# A nanobody on the strand-and-loop face of Anaphase-promoting complex subunit 10

A glutamate on a β-strand, set beside valines, is the most distinctive residue of this site: a negative charge on the border of a greasy patch. The target is Anaphase-promoting complex subunit 10 from *Blastocystis hominis*, part of a ubiquitin ligase that drives the cell cycle. The binder is a nanobody, which meets the patch with its three CDR loops and part of its framework.

Target sequence: MDSTENISSEATWVVSSAELDHGVGNMIDGNIATYWQSNGEGPHVIEIHFASRKIITCIRFYISYATDTTYSPLLISVLYGDDGSTFQEYETFQVGEINDWYTLQTTVDGEPLKAFSLQVVISEMHHSGKNTRLRQVEIISPKESSSTSLDLFTYSDPYLNTFLSIR

Starting nanobody: QVQLQESGGGLVQAGGSLRLSCAASGNTFSSNSMGWYRQAPGKEREFVAAIFGDSLKLYADSVKGRFTISRDNAKNTVYLQMNSLKPEDTAVYYCASGLGRYWGQGTQVTVSS

Predicted structure:
């Protein structure tokens, strides 16, 4: 029983460019053999938009340097934003020559990151590559039994929403 | 639905300065990346600068230290301050928004030697 869940499928994903047959869906499909590949001018950008503010404990990137070589990301920046707010930089980090998940912990002032939107900016690739790949990107959120139950009651019945708001 | 309008181009002597502006209309300005690209005659369009939120700024190597990108969210406007201009900076400068989804019409910058 996992106390966290992957919420990537709950978001709308937009990429700056995509090679034919290597679109955005290939990095959120749970298959590390598929990948999104850019084909435009850098920097390469992924925008991730949720319908509501989400609690995000980490972001995981599957990277295969041995396979992707000059397409493998080297320098990644993650930004986050609230609805209607300007994006803020969370962290810029380098990814080495790995063939595994890279996990970015997302904590602000000792609490998990909260955001409506994320941006992932890939500004450098290994060996001065011009385009990039990501094989999976997972946005990890806590599972909350009471939150899940409350959400079901709250959103499925507008009358109940009114009573809960009065508390 | 997003419309971009560049301004501030013109003719300037080498070593001079210009400030380009890009006014954005539409409801996505504050959530989008904004950037500047340029295209010289007979050349491919190339990246110049981009701003993500208010804090992450990226520059092409050829303009680092000379150009500064900024934005004013109250005016829905992004700026490119271009200092120490060189003849090689001569190009049409384009503003782009939304991951290159929306482009302006361009403004000419000509740097005379």
């Amino acid at each position: 029983m996992d106390s966290t869940e992957n919420i990537s499928s709950e978001a709308t994903w937009v990429v700056s460019s995509a090679e034919l047959d290597h679109g955005v869906g290939n990095m959120i499909d749970g298959n590390i053999a598929t990948y999104w590949q850019s084909n435009g001018e850098g920097p390469h950008v992924i925008e991730i938009h949720f319908a509501s503010r989400k609690i995000i404990t980490c972001i995981r990137f599957y990277i295969s340097y041995a396979t992707d070589t000059t397409y493998s990301p080297l320098l990644i920046s993650v930004l986050y934003g609230d609805d209607g707010s300007t994006f803020q930089e969370y962290e810029t980090f380098q990814v080495g020559e790995i063939n595994d998940w890279y996990t970015l912990q997302t904590t602000v002032d000792g609490e998990p990151l909260k955001a409506f939107s994320l941006q992932v900016v890939i500004s450098e690739m290994h060996h001065s590559g011009k385009n990039t790949r990501l094989r999976q990107v997972e946005i990890i959120s806590p599972k909350e039994s009471s939150s899940t139950s409350l959400d079901l009651f709250t959103y499925s019945d507008p009358y109940l929403n009114t009573f809960l708001s009065i508390r | 639905q997003v419309q971009l309008q560049e301004s501030g181009g013109g003719l300037v002597q080498a070593g001079g300065s210009l400030r380009l502006s890009c006014a954005a209309s539409g409801n996505t300005f504050s959530s989008n990346s904004m950037g500047w690209y340029r295209q010289a005659p007979g050349k491919e369009r190339e990246f110049v600068a981009a701003i993500f939120g208010d804090s992450l700024k990226l520059y092409a190597d050829s303009v680092k230290g000379r150009f500064t990108i900024s934005r004013d969210n109250a005016k829905n406007t992004v700026y490119l301050q271009m200092n120490s201009l060189k003849p090689e900076d001569t190009a049409v400068y384009y503003c782009a928004s939304g991951l290159g989804r929306y482009w302006g019409q361009g403004t000419q910058v000509t740097v005379s030697s």

Residues are numbered sequentially along each chain shown, not by an antibody scheme. The distinctive glutamate is the target's Glu47. Near it, Val45, Leu79 and Val121 form a hydrophobic strand surface, bordered by loops containing Pro43 and Phe87. In the starting model, the binder's CDR2 covered much of this surface and Leu99 of CDR3 lay beside Glu47.

Structures and outcomes alike were computed, not measured: each verdict on binding is a prediction resting on a modelled interface, and whether any design really binds is unknown.

## CDR2 over the hydrophobic strands

The first candidate carried L56N in CDR2. In the template, Leu56 lay against the target's Leu79 and Val121. The mutation was predicted to bind much worse, and the model gave no dependable placement for Asn56. A likely reason is that a polar amide was a poor replacement for a greasy side chain on a hydrophobic surface.

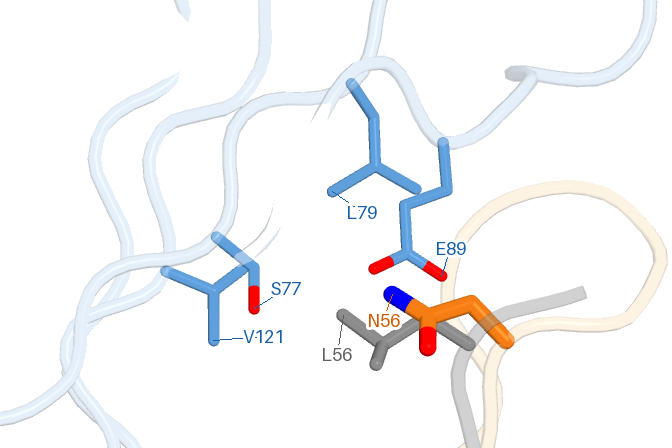
L56N, with the old side chain in gray, the new one in orange and the target's Ser77, Leu79, Glu89 and Val121 in blue; the variant is laid onto the earlier design's pose. Only one of the repeated predictions is pictured each time, with dashes for its possible hydrogen bonds; the text counts only contacts that most of the models share.

The next candidate, G53I, changed a CDR2 glycine that only grazed the target's Leu79, Thr86 and Phe87. It was predicted to be severely damaging, with no reliable position for Ile53. The bulk of isoleucine probably did not fit where glycine had sat close to the target.

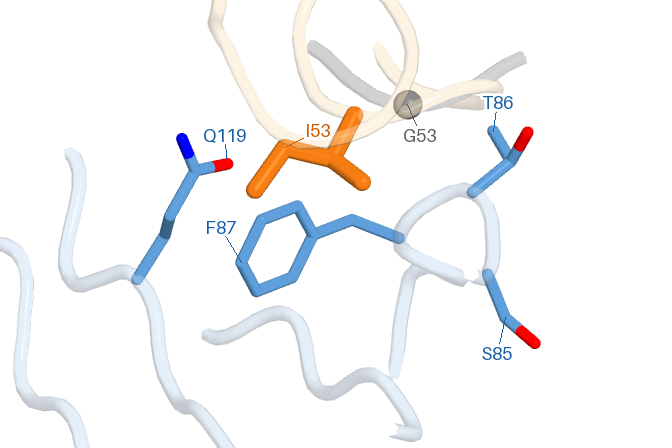
G53I beside the target's Ser85, Thr86, Phe87 and Gln119, with the variant laid onto the earlier design's pose.

F52I addressed the broadest hydrophobic contact in CDR2: Phe52 rested on the target's Pro43, Val45, Leu79 and Val121. The modelled interface deteriorated, plainly though not as steeply as with the two candidates before it. The new contacts could not be read with confidence. Isoleucine is greasy but lacks an aromatic ring, which may have left this surface less well filled.

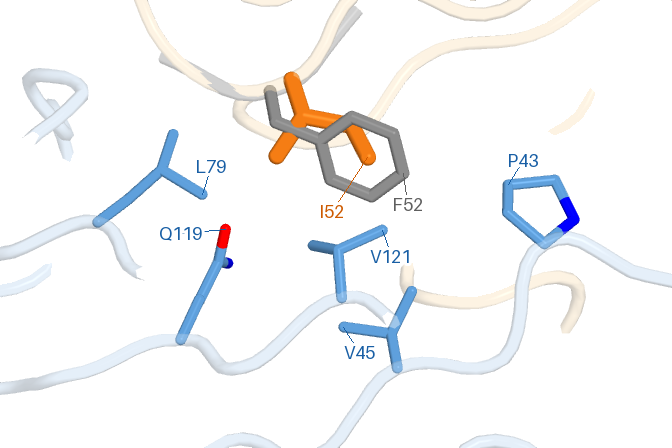
F52I beside the target's Pro43, Val45, Leu79, Gln119 and Val121.

## The CDR3 contact and the centre of CDR2

L99K placed a lysine in CDR3 where Leu99 had nestled against the target's Val14, Ser16, Val45 and Glu47. Despite the nearby glutamate, the mutation was expected to reduce affinity greatly. No trustworthy pose showed what Lys99 touched. The likely cost was a charged side chain replacing a hydrophobic one beside the two valines.

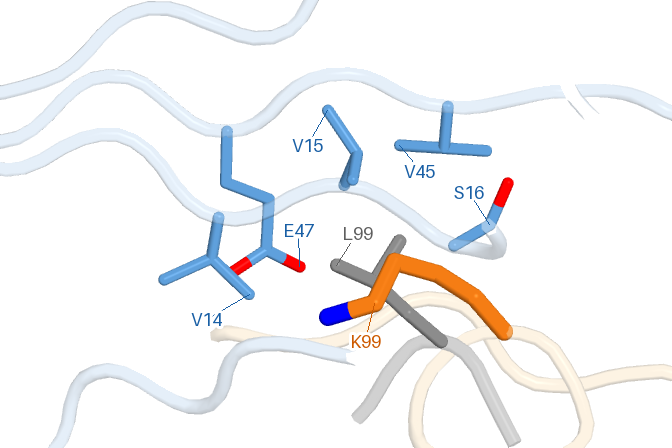
L99K beside the target's Val14, Val15, Ser16, Val45 and Glu47.

F52G returned to the CDR2 phenylalanine and its contacts with Pro43, Val45, Leu79 and Val121 of the target. It was predicted to diminish binding severely, again without a dependable placement. Glycine has no side chain to cover the hydrophobic surface, which is probably why.

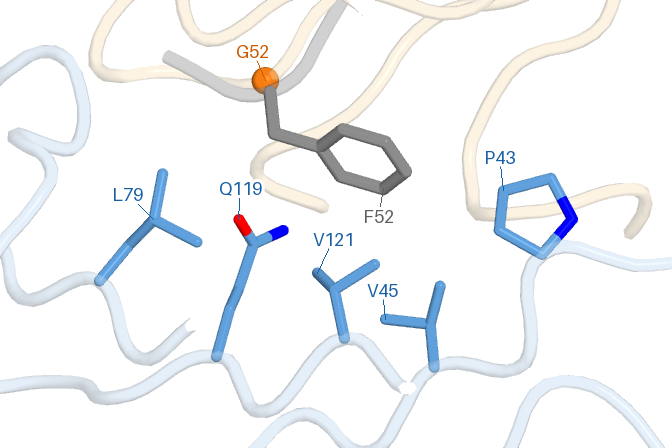
F52G at the target's Pro43, Val45, Leu79, Gln119 and Val121, with the variant laid onto the earlier design's pose.

G53A made a smaller change at the glycine that skimmed Leu79, Thr86 and Phe87 of the target. This candidate, too, was predicted to bind much worse, and Ala53 had no settled position in the model. Together with G53I, the result suggests that this spot has little room for any side chain, although the contacts alone do not prove it.

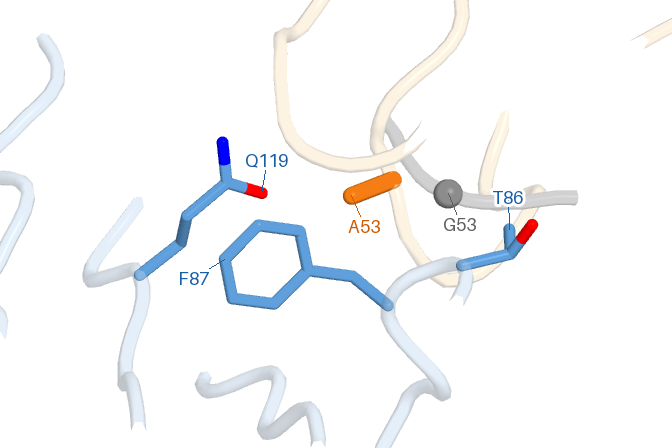
G53A beside the target's Thr86, Phe87 and Gln119, with the variant laid onto the earlier design's pose.

L56Q replaced the leucine resting on the target's Leu79 and Val121 with a longer polar residue. The modelled interface deteriorated sharply, and no contacts could be assigned to Gln56. As with asparagine, the polar amide was probably ill suited to greasy neighbours.

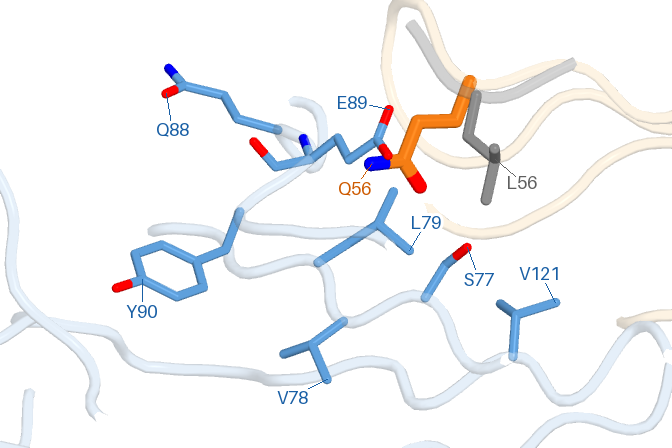
L56Q beside the target's Ser77, Val78, Leu79, Gln88, Glu89, Tyr90 and Val121, with the variant laid onto the earlier design's pose.

L56G removed the side chain from the same position, and with it the means of covering Leu79 and Val121. Predicted binding was again much worse, with no firm pose to describe. The simplest inference is that hydrophobic contact was lost.

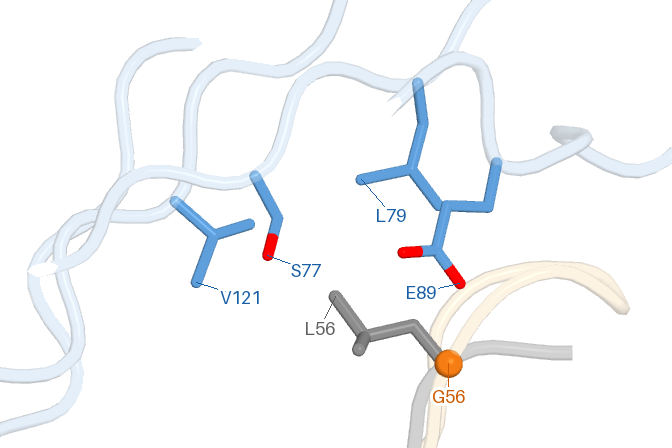
L56G at the target's Ser77, Leu79, Glu89 and Val121, with the variant laid onto the earlier design's pose.

## CDR1 at the rim, and CDR2 beside it

S31E moved to CDR1, where Ser31 made only light contact with the target's Glu47, Phe87 and Gln119. The mutation was predicted to be tolerated, with binding essentially unchanged, so the template stayed as it was. Glu31 still brushed Phe87 and Gln119 but no longer Glu47. With contacts this slight on both sides of the change, little effect would be expected.

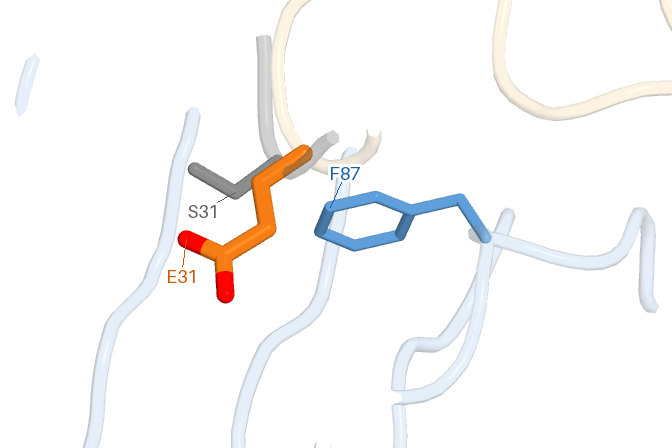
S31E beside the target's Phe87.

F52L tried another aliphatic residue in place of the phenylalanine lying across Pro43, Val45, Leu79 and Val121 of the target. It was predicted to be severely damaging, and the model did not settle on a pose for Leu52. Leucine, like isoleucine, is hydrophobic but not aromatic, so greasiness alone did not seem to be enough here.

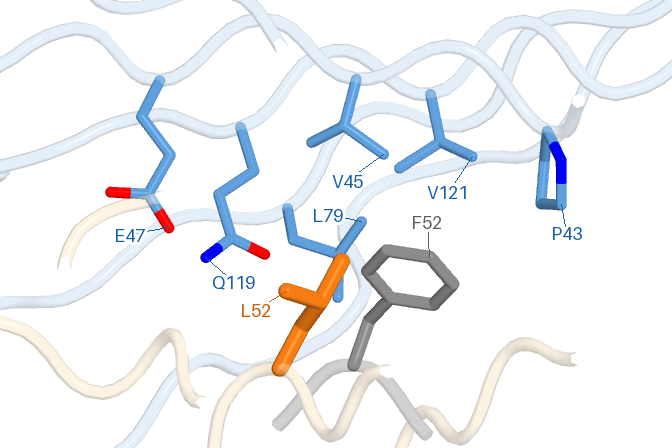
F52L beside the target's Pro43, Val45, Glu47, Leu79, Gln119 and Val121.

N32Q lengthened a CDR1 side chain that had touched the target's Glu47 and Gln119 only lightly. Predicted affinity was about the same, and the template was kept. Gln32 shifted its faint contact to Ser85. One weak polar contact had apparently been exchanged for another.

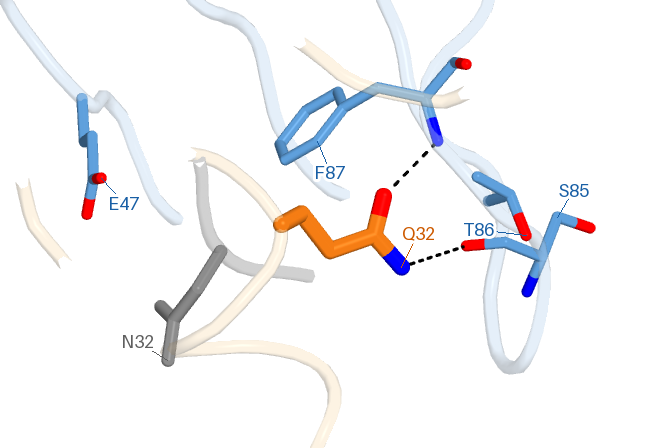
N32Q beside the target's Glu47, Ser85, Thr86 and Phe87.

## The outer edge of CDR2

L58I swapped one aliphatic residue for another at the edge of CDR2, where Leu58 leaned on the target's Pro43. The candidate was predicted to bind better and became the new template. Ile58 now rested against Ser123, and the unchanged Leu56 gained contact with Ser77. The different shape of an equally greasy side chain may have suited this edge better.

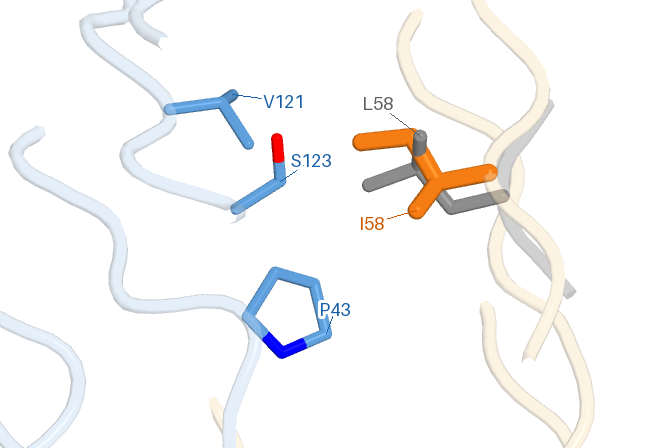
L58I beside the target's Pro43, Val121 and Ser123.

F52V, now tested alongside Ile58, shortened the residue that covered Pro43, Val45, Leu79 and Val121 of the target. It was expected to reduce affinity greatly, and no reliable contacts were modelled for Val52. The template therefore kept Phe52. Valine is smaller and lacks the ring, so it probably covered too little of the surface.

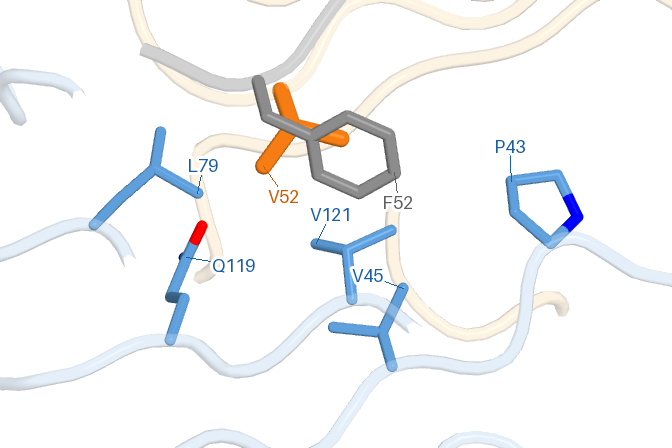
F52V beside the target's Pro43, Val45, Leu79, Gln119 and Val121.

## CDR1 and CDR3 near the acidic residues

S33D introduced a negative charge in CDR1, where Ser33 had only skimmed the target's Gln119. The modelled interface improved, and the mutation was carried forward. The contacts do not explain this: Asp33 sat near Glu47, a like charge that would normally be unfavourable. Elsewhere, the binder's Phe47 gained contact with Gly42 of the target, but whether that accounts for the gain is unclear.

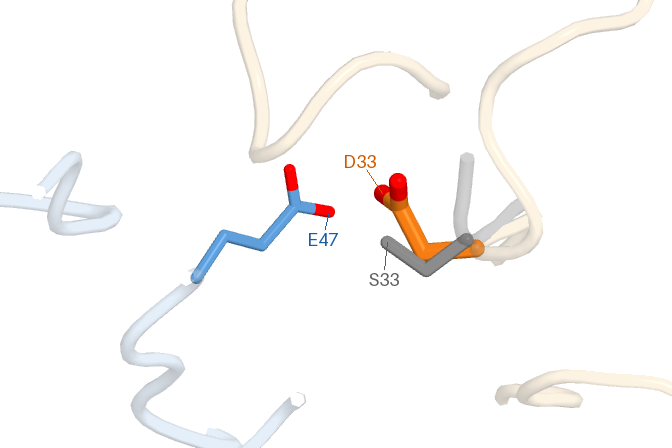
S33D beside the target's Glu47.

G100K gave CDR3 a long, positively charged side chain at a glycine that had no steady contact with the target. It was predicted to be advantageous and joined the template. The side chain of Lys100 formed hydrogen bonds to the backbone of the target's Glu41 and Pro43. These new polar contacts are the likely source of the predicted gain.

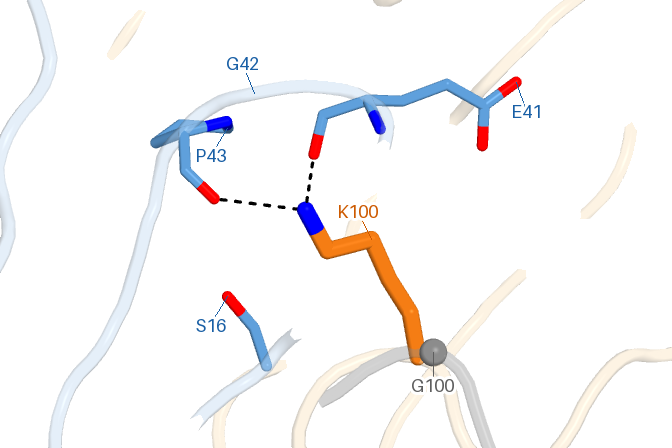
G100K beside the target's Ser16, Glu41, Gly42 and Pro43.

S31P revisited CDR1. In the current template, Ser31 was modelled with a side-chain hydrogen bond to the backbone of the target's Ser85, and it also lay against Thr86. The mutation was predicted to be neutral overall, so Ser31 was retained. Pro31 had no lasting contact with the target, while the neighbouring Asn32 gained one with Phe87. That gain may have offset the loss.

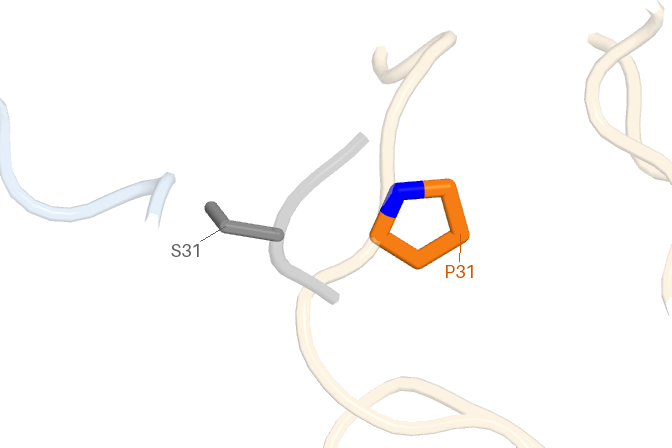
S31P, with the old binder laid onto the new pose; no target residue is close enough to be drawn.

The best design overall was the template carrying L58I/S33D/G100K, predicted to bind much better than the starting nanobody.

Final nanobody: QVQLQESGGGLVQAGGSLRLSCAASGNTFSSNDMGWYRQAPGKEREFVAAIFGDSLKIYADSVKGRFTISRDNAKNTVYLQMNSLKPEDTAVYYCASGLKRYWGQGTQVTVSS

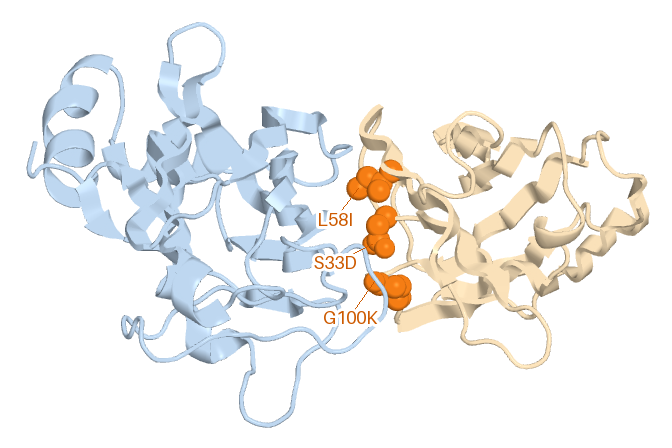
The whole final complex, with the target in pale blue, the binder in pale orange and the side chains that differ from the start as orange spheres.

## What this surface asks of a binder

The predictions favor a hydrophobic core with polar contacts around it. At position 52, they favor phenylalanine over the target's Pro43, Val45, Leu79 and Val121; isoleucine, leucine, valine and glycine were all predicted to be worse. Position 56 favored leucine against Leu79 and Val121, and asparagine, glutamine and glycine there are best avoided. At position 99, leucine was preferred to lysine beside Val14 and Val45, even with Glu47 close by.

Position 53 is best left as glycine, since both alanine and isoleucine were predicted to be severely damaging. At position 58, isoleucine was favored over leucine. Position 100 rewarded lysine, which could reach the backbone of Glu41 and Pro43. In the final model, the binder's Arg45 also formed a salt bridge with Glu41, so positive charge appears useful at that edge, but not in place of Leu99.

CDR1 was more permissive. Positions 31 and 32 accepted the changes tried without a clear predicted gain or loss. Aspartate at position 33 was favored, but its closeness to Glu47 leaves the reason open, and it should not be read as a general case for negative charge there.